# Designing a minibinder for a HEPN AbiU2-like protein

The target is a HEPN AbiU2-like domain-containing protein from Pseudomonadota.

Target sequence: MNPDQRANLEAMVEALGKAMAQAWSYFYLLKGVHEGSKASPAVVQRFPWLLEQLWRGIFDALFAKVGTIIDSTGSTYSLPNLITLVRRYGDAELKTLLPEAEACLSEKSSPLAKIKNWRHFNIAHRTARGNEDAFYVDNKMNLKEIEGALEQLDEAINHLSWNVLSIHNDTKSAFEPLIDEGKALCLSASNGLGSTNK

Starting binder sequence: SLKYEFDFYIYLKKTFAGMQGKTKEIVNLIDSAESKEDLLEKGQEIVDDAEGDIEESLARFTLAILRQEIDRVES

Predicted starting complex, target first:
């Protein structure tokens, strides 16, 4: 691997690490708002437009970010492109990490595959009609499944990051407190409503 | 303006309908419900029947939007 190939590999691993940090941030905010709004029904009654737009906006941002990681059509900095770089120019040690990364992309019914299907469905929905009800049944997800998908990606990317950059990115743990911020926002708003509803 | 604002909500749901299912069922109650109370009761049944956190959250927020819009128009 020459210096230019090494620099390209390092830039791609770094970009994927940053993308994972953003994906975890969106996921934790989504989870915090979900949980906080369930615990605080009065907030939902007072701010339903805000919550729908916020939650849908965060959800769309999360799926777009994960899509840039798992689908080469959206970004030059993607896991498929990283796999191609390692396969073409990587040393033997780096190549031993490929099976884990490839597994993220290969399972047809995995949560990552469902996220990919959602991106493709949005494109197909704009250009042609399909069976929308069957799509929703086949591709519905919950937050635990999305978390599992992010964990799988995070593991594969971090093994590569350690080998390429000598860095282990603990982005999952770093952004986990955003759950509590989302919950606290809802609780604080609910307490304010209780004071005015007397 | 009130009718226009209610039509705007329907436009938004149609424009951003990437998830059909329970959200679509709740919006359609505007056309079939006999009263505000009937809509809210049937809407809550749809929310309770939601499968998964994503569908449940969107259904809860959609029902609350409809409650708010009906209250605004009736006042």
């Amino acid at each position: 691997m020459n210096p230019d190939q090494r620099a390209n590999l390092e830039a791609m691993v770094e970009a994927l690490g940053k993308a994972m940090a953003q994906a975890w941030s969106y996921f934790y905010l989504l989870k915090g708002v979900h949980e906080g709004s369930k615990a605080s029904p009065a907030v939902v009654q007072r701010f339903p437009w805000l919550l729908e737009q916020l939650w849908r906006g965060i959800f769309d941002a999360l799926f777009a970010k994960v899509g840039t990681i798992i689908d080469s059509t959206g970004s030059t900095y993607s896991l498929p492109n990283l796999i191609t770089l390692v396969r073409r120019y990587g040393d033997a040690e780096l190549k031993t990490l490929l099976p884990e990364a490839e597994a993220c992309l290969s399972e047809k019914s995995s949560p990552l595959a469902k996220i990919k299907n959602w991106r493709h469905f949005n494109i197909a929905h704009r250009t042609a009609r399909g069976n929308e009800d069957a799509f929703y049944v086949d591709n519905k997800m919950n937050l635990k499944e999305i978390e599992g998908a992010l964990e799988q990606l995070d593991e594969a990317i971090n093994h590569l990051s350690w080998n390429v950059l000598s860095i282990h990115n603990d982005t999952k743990s770093a952004f986990e407190p955003l759950i509590d911020e989302g919950k606290a926002l809802c609780l604080s708003a609910s307490n304010g409503l209780g004071s005015t509803n007397k | 303006s009130l009718k226009y604002e209610f039509d705007f909500y329907i436009y938004l749901k149609k424009t951003f309908a990437g998830m059909q299912g329970k959200t679509k069922e709740i919006v359609n109650l505007i056309d079939s419900a006999e009263s505000k109370e009937d809509l809210l009761e049937k809407g809550q049944e749809i929310v309770d029947d939601a499968e998964g956190d994503i569908e449940e959250s969107l259904a809860r927020f959609t029902l609350a939007i409809l409650r708010q819009e009906i209250d605004r128009v009736e006042s």

Every structure and every change in binding described here is computed, not measured.

## 1. Ile54Met

What does Ile54Met do to predicted affinity for the target?

It leaves it about the same. In a binder loop, Ile54 lies against the target's Trp55, Phe59 and Ile146. Methionine keeps the aromatic contacts but loses Ile146, which suggests that this greasy patch tolerates either hydrophobic shape. The starting design remains the reference.

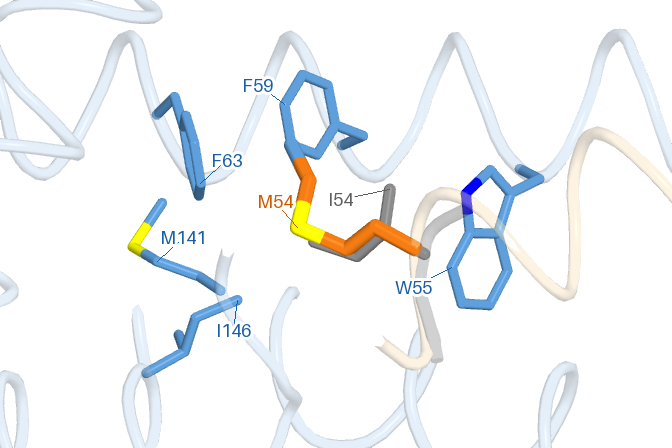
Ile54Met near target Trp55, Phe59 and Ile146, with the old side chain gray, the new one orange and target residues blue. Only one of the repeated predictions is pictured each time, with dashes for its possible hydrogen bonds; only those that persist from model to model count as bonds in the text.

## 2. Ile65Met

Does Ile65Met leave binding unchanged?

No, predicted binding goes up. From the binder's fourth helix, both side chains touch the target's Pro48, Trp49 and Glu52. Since the partners are the same, the gain may come from fit: methionine is unbranched and flexible, and its sulfur sits well against aromatic rings. Binder Phe16 also comes into contact with target Trp49. This candidate becomes the reference.

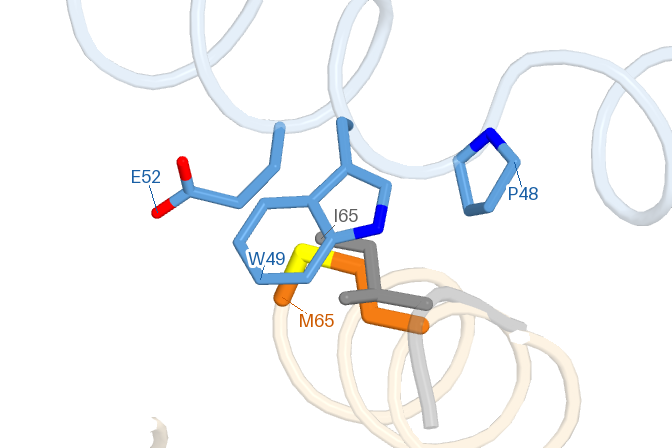
Ile65Met beside target Pro48, Trp49 and Glu52.

## 3. Met65Leu

In the computational model, does Met65Leu tighten or loosen the complex?

It loosens it considerably. Met65 rests against target Pro48, Trp49 and Glu52, but with leucine the binder cannot be placed reliably, so its new contacts are unknown. Branched leucine may fit this surface less well than methionine, though that is only a guess. Met65 stays.

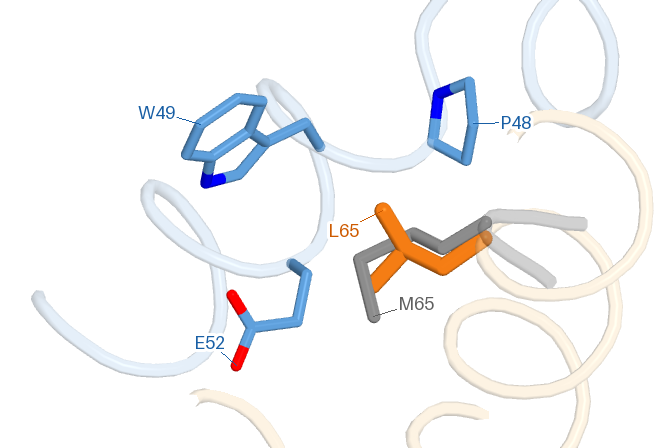
Met65Leu with target Pro48, Trp49 and Glu52.

## 4. Phe61Tyr

Is Phe61Tyr likely to be harmful to binding?

No, it is predicted to be roughly neutral. Phe61, on the binder's fourth helix, nestles among the target's Ser37, Val44, Leu51, Glu52 and Trp55. Tyrosine keeps these neighbors and adds a hydrogen bond to Ser37. That bond may only repay the cost of taking a hydroxyl out of water. The reference keeps phenylalanine.

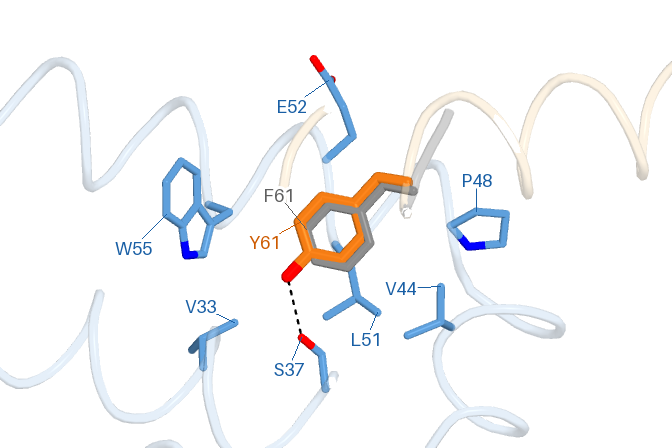
Phe61Tyr among target Ser37, Val44, Leu51, Glu52 and Trp55.

## 5. Gln20Asn

Does Gln20Asn improve complementarity at the interface?

No, predicted binding is essentially unchanged. Gln20, in the loop after the binder's first helix, touches target His125 and Tyr136 and hydrogen-bonds to the latter. The shorter asparagine merely touches Tyr136. A new salt bridge from binder Lys13 to target Glu52 may help offset the loss. The replacement is not kept.

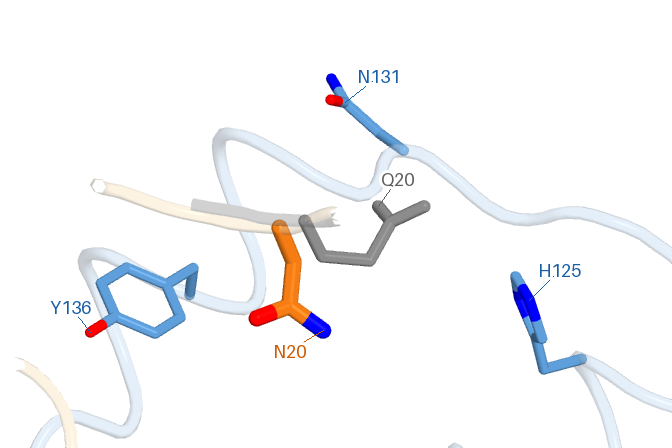
Gln20Asn near target His125, Asn131 and Tyr136.

## 6. Phe16Met

Is the Phe16Met variant a stronger binder?

No, it is predicted to bind about as well. Phe16, on the binder's first helix, leans on target Trp49, whereas methionine makes no lasting contact with the target. Elsewhere, binder Glu55 gains a hydrogen bond to target Tyr136, which may compensate. Phe16 remains in the reference.

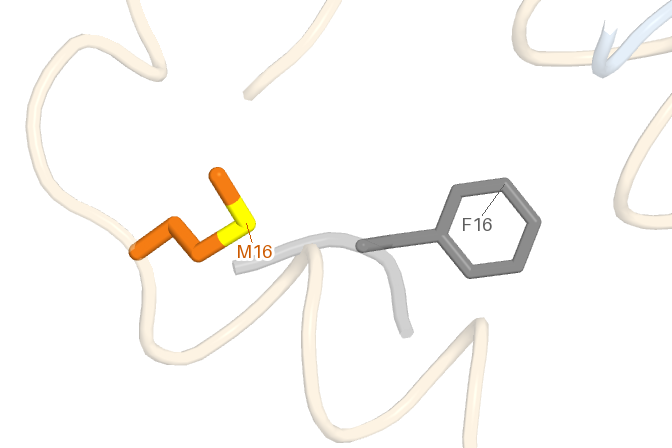
Phe16Met, with the old binder laid onto the new pose and no target residue close enough to be drawn.

## 7. Ser57Glu

What does Ser57Glu do to predicted affinity?

It lowers it. Ser57, early in the binder's fourth helix, hydrogen-bonds to target His34 and touches Trp55. Glutamate keeps both, presses against His34 and bonds to target Ser37, while binder Arg60 shifts its own bond from the Ser37 side chain to the backbone. Despite the added contacts, the longer side chain may crowd a spot suited to serine. Ser57 stays.

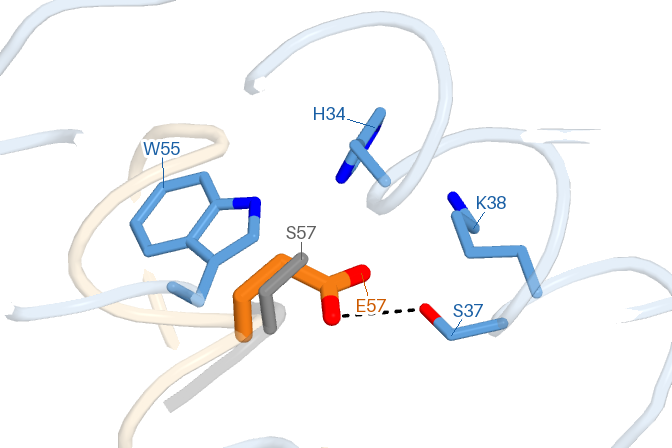
Ser57Glu beside target His34, Ser37, Lys38 and Trp55.

## 8. Gln20Lys

Does Gln20Lys leave binding unchanged?

No, computed binding goes up. Lysine gives up glutamine's hydrogen bond to target Tyr136 but still lies along His125 and Tyr136, and it also reaches Glu132. A long side chain ending in a positive charge plausibly suits aromatic rings with an acidic neighbor. Binder Thr15 gains contact with target Trp49 as well. Lys20 joins Met65 in the reference.

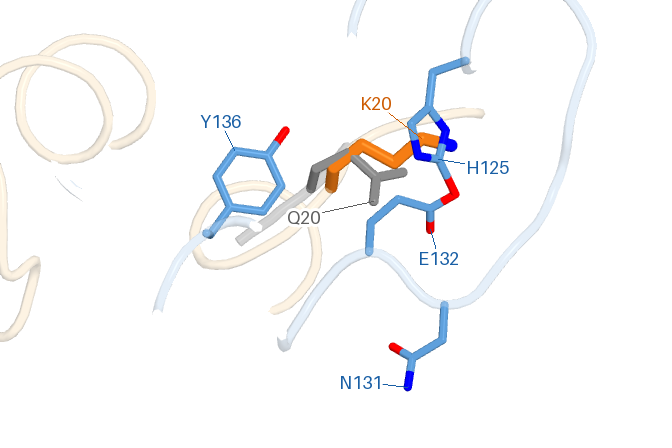
Gln20Lys near target His125, Glu132 and Tyr136.

## 9. Asp53Thr

In the model, does Asp53Thr tighten or loosen the complex?

It tightens it. Asp53, in the loop before the binder's fourth helix, touches target His34 and hydrogen-bonds along the stretch from Met141 to Leu143. Threonine touches only target Lys140. However, binder Ile54 takes over the backbone bond to Met141, and binder Glu51 forms a salt bridge with target Lys38. The loop may settle better without a charge to bury here. This candidate is the new reference.

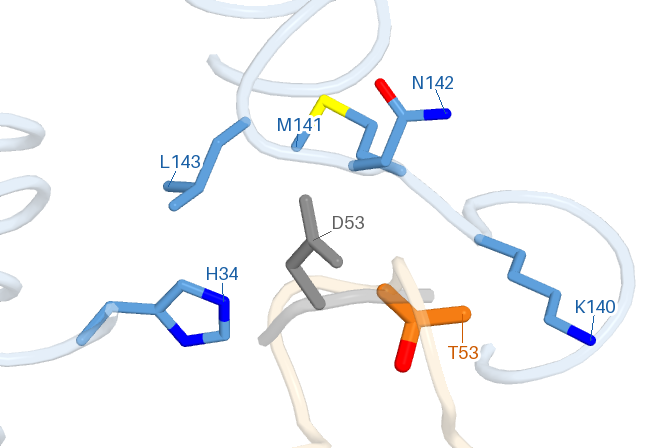
Asp53Thr with target His34, Lys140, Met141, Asn142 and Leu143.

## 10. Met19Phe

Is Met19Phe likely to be harmful to binding?

Yes, the prediction is that it harms binding. Met19, in a binder loop, only grazes target Arg56, and phenylalanine does little more, brushing Glu52 and Arg56. Meanwhile binder Lys20 loses target His125, and binder Glu51 loses its salt bridge to target Lys38. The rigid ring may disturb the loop without finding a surface of its own. Met19 is retained.

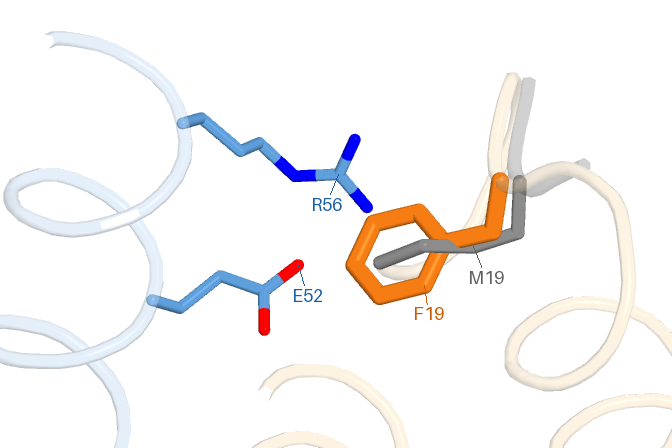
Met19Phe near target Glu52 and Arg56.

## 11. Ser57Gln

Does Ser57Gln improve complementarity at the interface?

No, predicted binding worsens. Glutamine keeps serine's links to target His34 and Trp55 and adds a hydrogen bond to the His34 backbone, but binder Glu56 loses its contact with that histidine. Neutral glutamine and charged glutamate both set the design back, so size is a likelier cause than charge. The reference keeps Ser57.

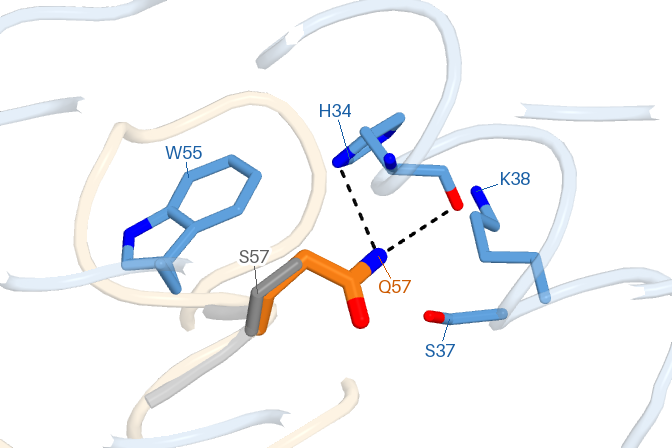
Ser57Gln beside target His34, Ser37, Lys38 and Trp55.

## 12. Gly21Val

Is the Gly21Val variant a stronger binder?

No, it is predicted to be much weaker. Gly21, in a binder loop, just skims target Tyr136, while valine makes real contact with Phe121 and Tyr136. But neighboring binder Lys20 abandons target His125 and its salt bridge with Glu132, turning to Phe59 and Asp60. Glycine probably permits a backbone shape that aims the lysine well, and it stays.

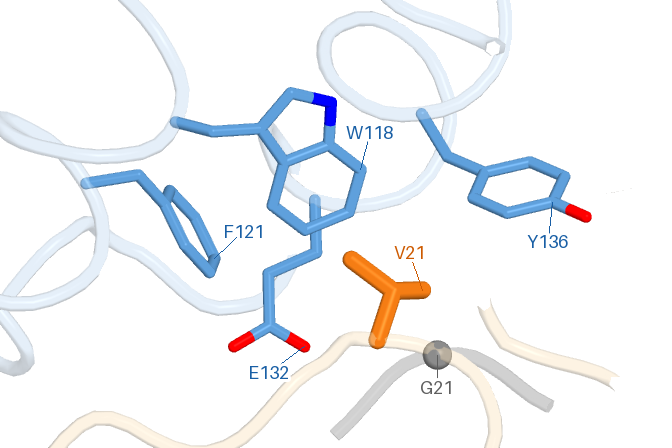
Gly21Val among target Trp118, Phe121, Glu132 and Tyr136.

## 13. Leu58Ser

What does Leu58Ser do to predicted affinity?

It lowers it. Leu58, on the binder's fourth helix, covers part of target Trp55 and Arg56. Serine trades those contacts for a hydrogen bond to target Glu52. That polar link seems a poor substitute for a hydrophobic side chain against the tryptophan ring, and serine also favors helices less than leucine does. Leu58 is retained.

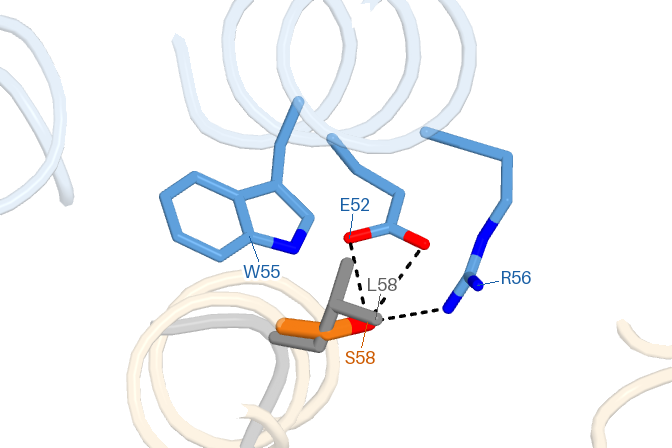
Leu58Ser near target Glu52, Trp55 and Arg56.

## 14. Phe16Leu

Does Phe16Leu leave binding unchanged?

No, predicted binding drops sharply. Leucine loses phenylalanine's contact with target Trp49 and only brushes Glu52, and the salt bridge from binder Glu51 to target Lys38 disappears. Methionine also lost Trp49, on an earlier reference, with little effect, so that contact alone does not explain the size of the drop. Phe16 stays.

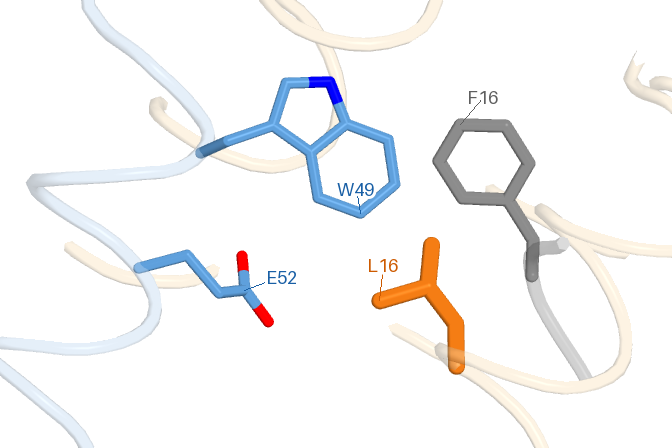
Phe16Leu near target Trp49 and Glu52.

## 15. Ala64Ile

In the model, does Ala64Ile tighten or loosen the complex?

It loosens it. Ala64, on the binder's fourth helix, sits against target Val44 and Pro48. Isoleucine keeps both and reaches Gln45, yet binder Lys20 loses its hold on target Glu132 and Tyr136. Extra bulk at this close approach may tilt the binder enough to strain distant contacts. The reference keeps alanine.

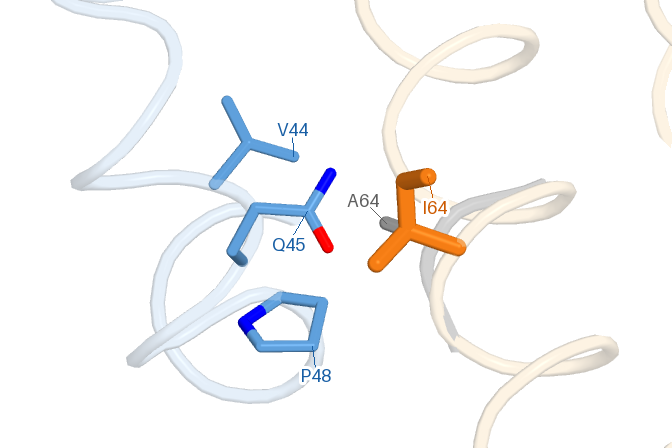
Ala64Ile against target Val44, Gln45 and Pro48.

## 16. Lys20Gly

Is Lys20Gly likely to be harmful to binding?

Yes, it is predicted to be very harmful. Binder Lys20 lies against target His125, Glu132 and Tyr136 and forms a salt bridge with Glu132. Glycine, with no side chain, is left in faint contact with Glu132 and Tyr136. Losing both the charge pair and the close fit probably accounts for the drop. Lys20 stays.

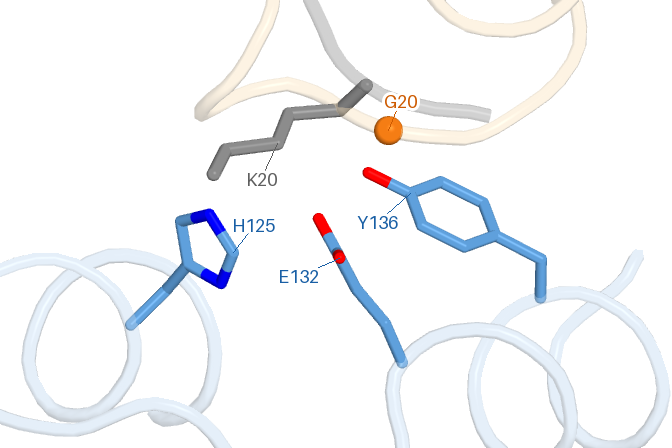
Lys20Gly with target His125, Glu132 and Tyr136.

## 17. Lys20Leu

Does Lys20Leu improve complementarity at the interface?

No, predicted binding becomes far worse. Leucine loses target His125 and Glu132 and hardly reaches Tyr136, so hydrophobic bulk does not appear to stand in for lysine. With glutamine, asparagine and glycine also falling short, the site seems to reward length combined with positive charge. The reference is unchanged.

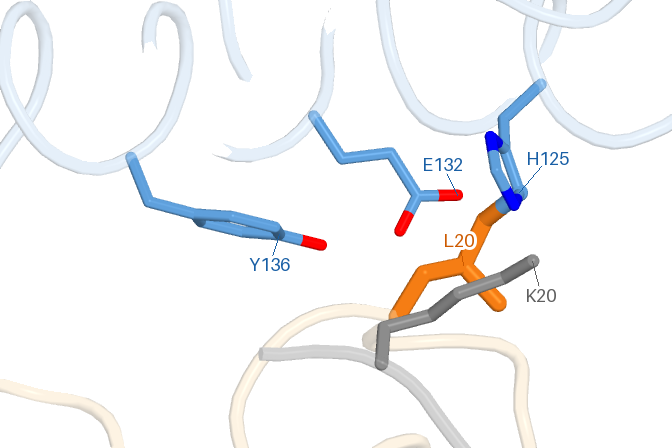
Lys20Leu with target His125, Glu132 and Tyr136.

## 18. Gly52Phe

Is the Gly52Phe variant a stronger binder?

No, it is predicted to be weaker. At this binder loop position, glycine and phenylalanine alike have only glancing contact with target Met141, Asn142 and Leu143, so the direct contacts do not explain the result. The loop may need glycine's backbone freedom. Gly52 is retained.

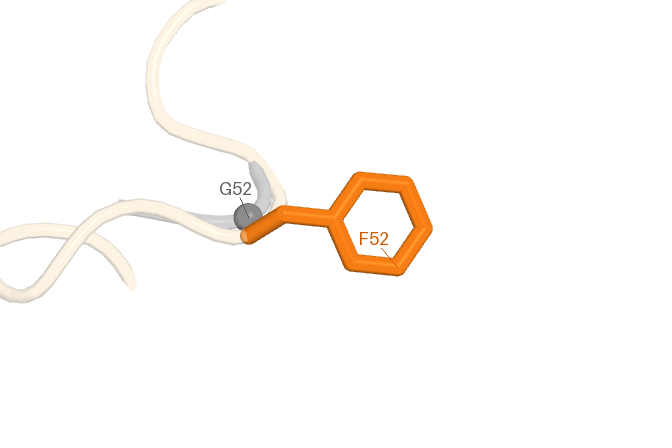
Gly52Phe, with no target residue close enough to be drawn.

## What does this target want from a binder?

The best design carries Gln20Lys/Asp53Thr/Ile65Met. It is predicted to bind far better than the starting design, and its interface is modelled with confidence.

Final binder sequence: SLKYEFDFYIYLKKTFAGMKGKTKEIVNLIDSAESKEDLLEKGQEIVDDAEGTIEESLARFTLAMLRQEIDRVES

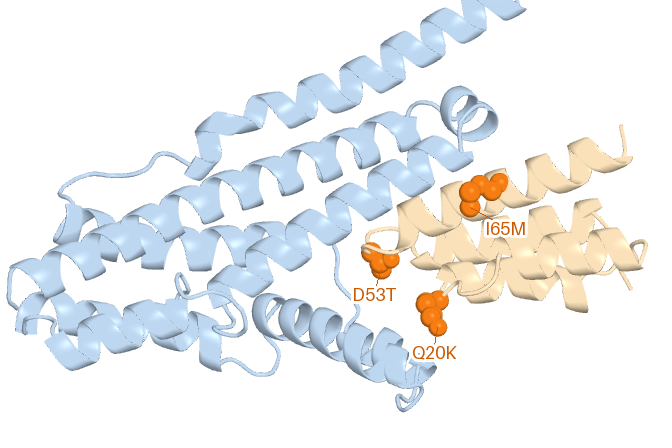
The whole final complex, with the target pale blue, the binder pale orange and the side chains that differ from the start as orange spheres.

The binder's fourth helix carries most of the modelled interface. The predictions favor hydrophobic Leu58 against target Trp55, an aromatic ring at binder position 61 (phenylalanine or tyrosine), and flexible Met65 against target Pro48 and Trp49. Between these, they favor small side chains: Ser57 to hydrogen-bond with target His34, and Ala64 facing target Val44 and Pro48. Phe16, from the binder's first helix, adds contact with target Trp49.

In the binder's loops, the predictions favor long, positive Lys20 beside target His125, Glu132 and Tyr136, threonine over aspartate at position 53, and isoleucine or methionine at position 54 against target Phe59.

They argue against leucine at binder positions 16, 20 and 65, glycine at 20, serine at 58, and added bulk at 19, 57 and 64 or in place of Gly21 and Gly52. Several candidates gain local contacts and still lose predicted affinity, so a replacement is best judged by what it does to the whole interface.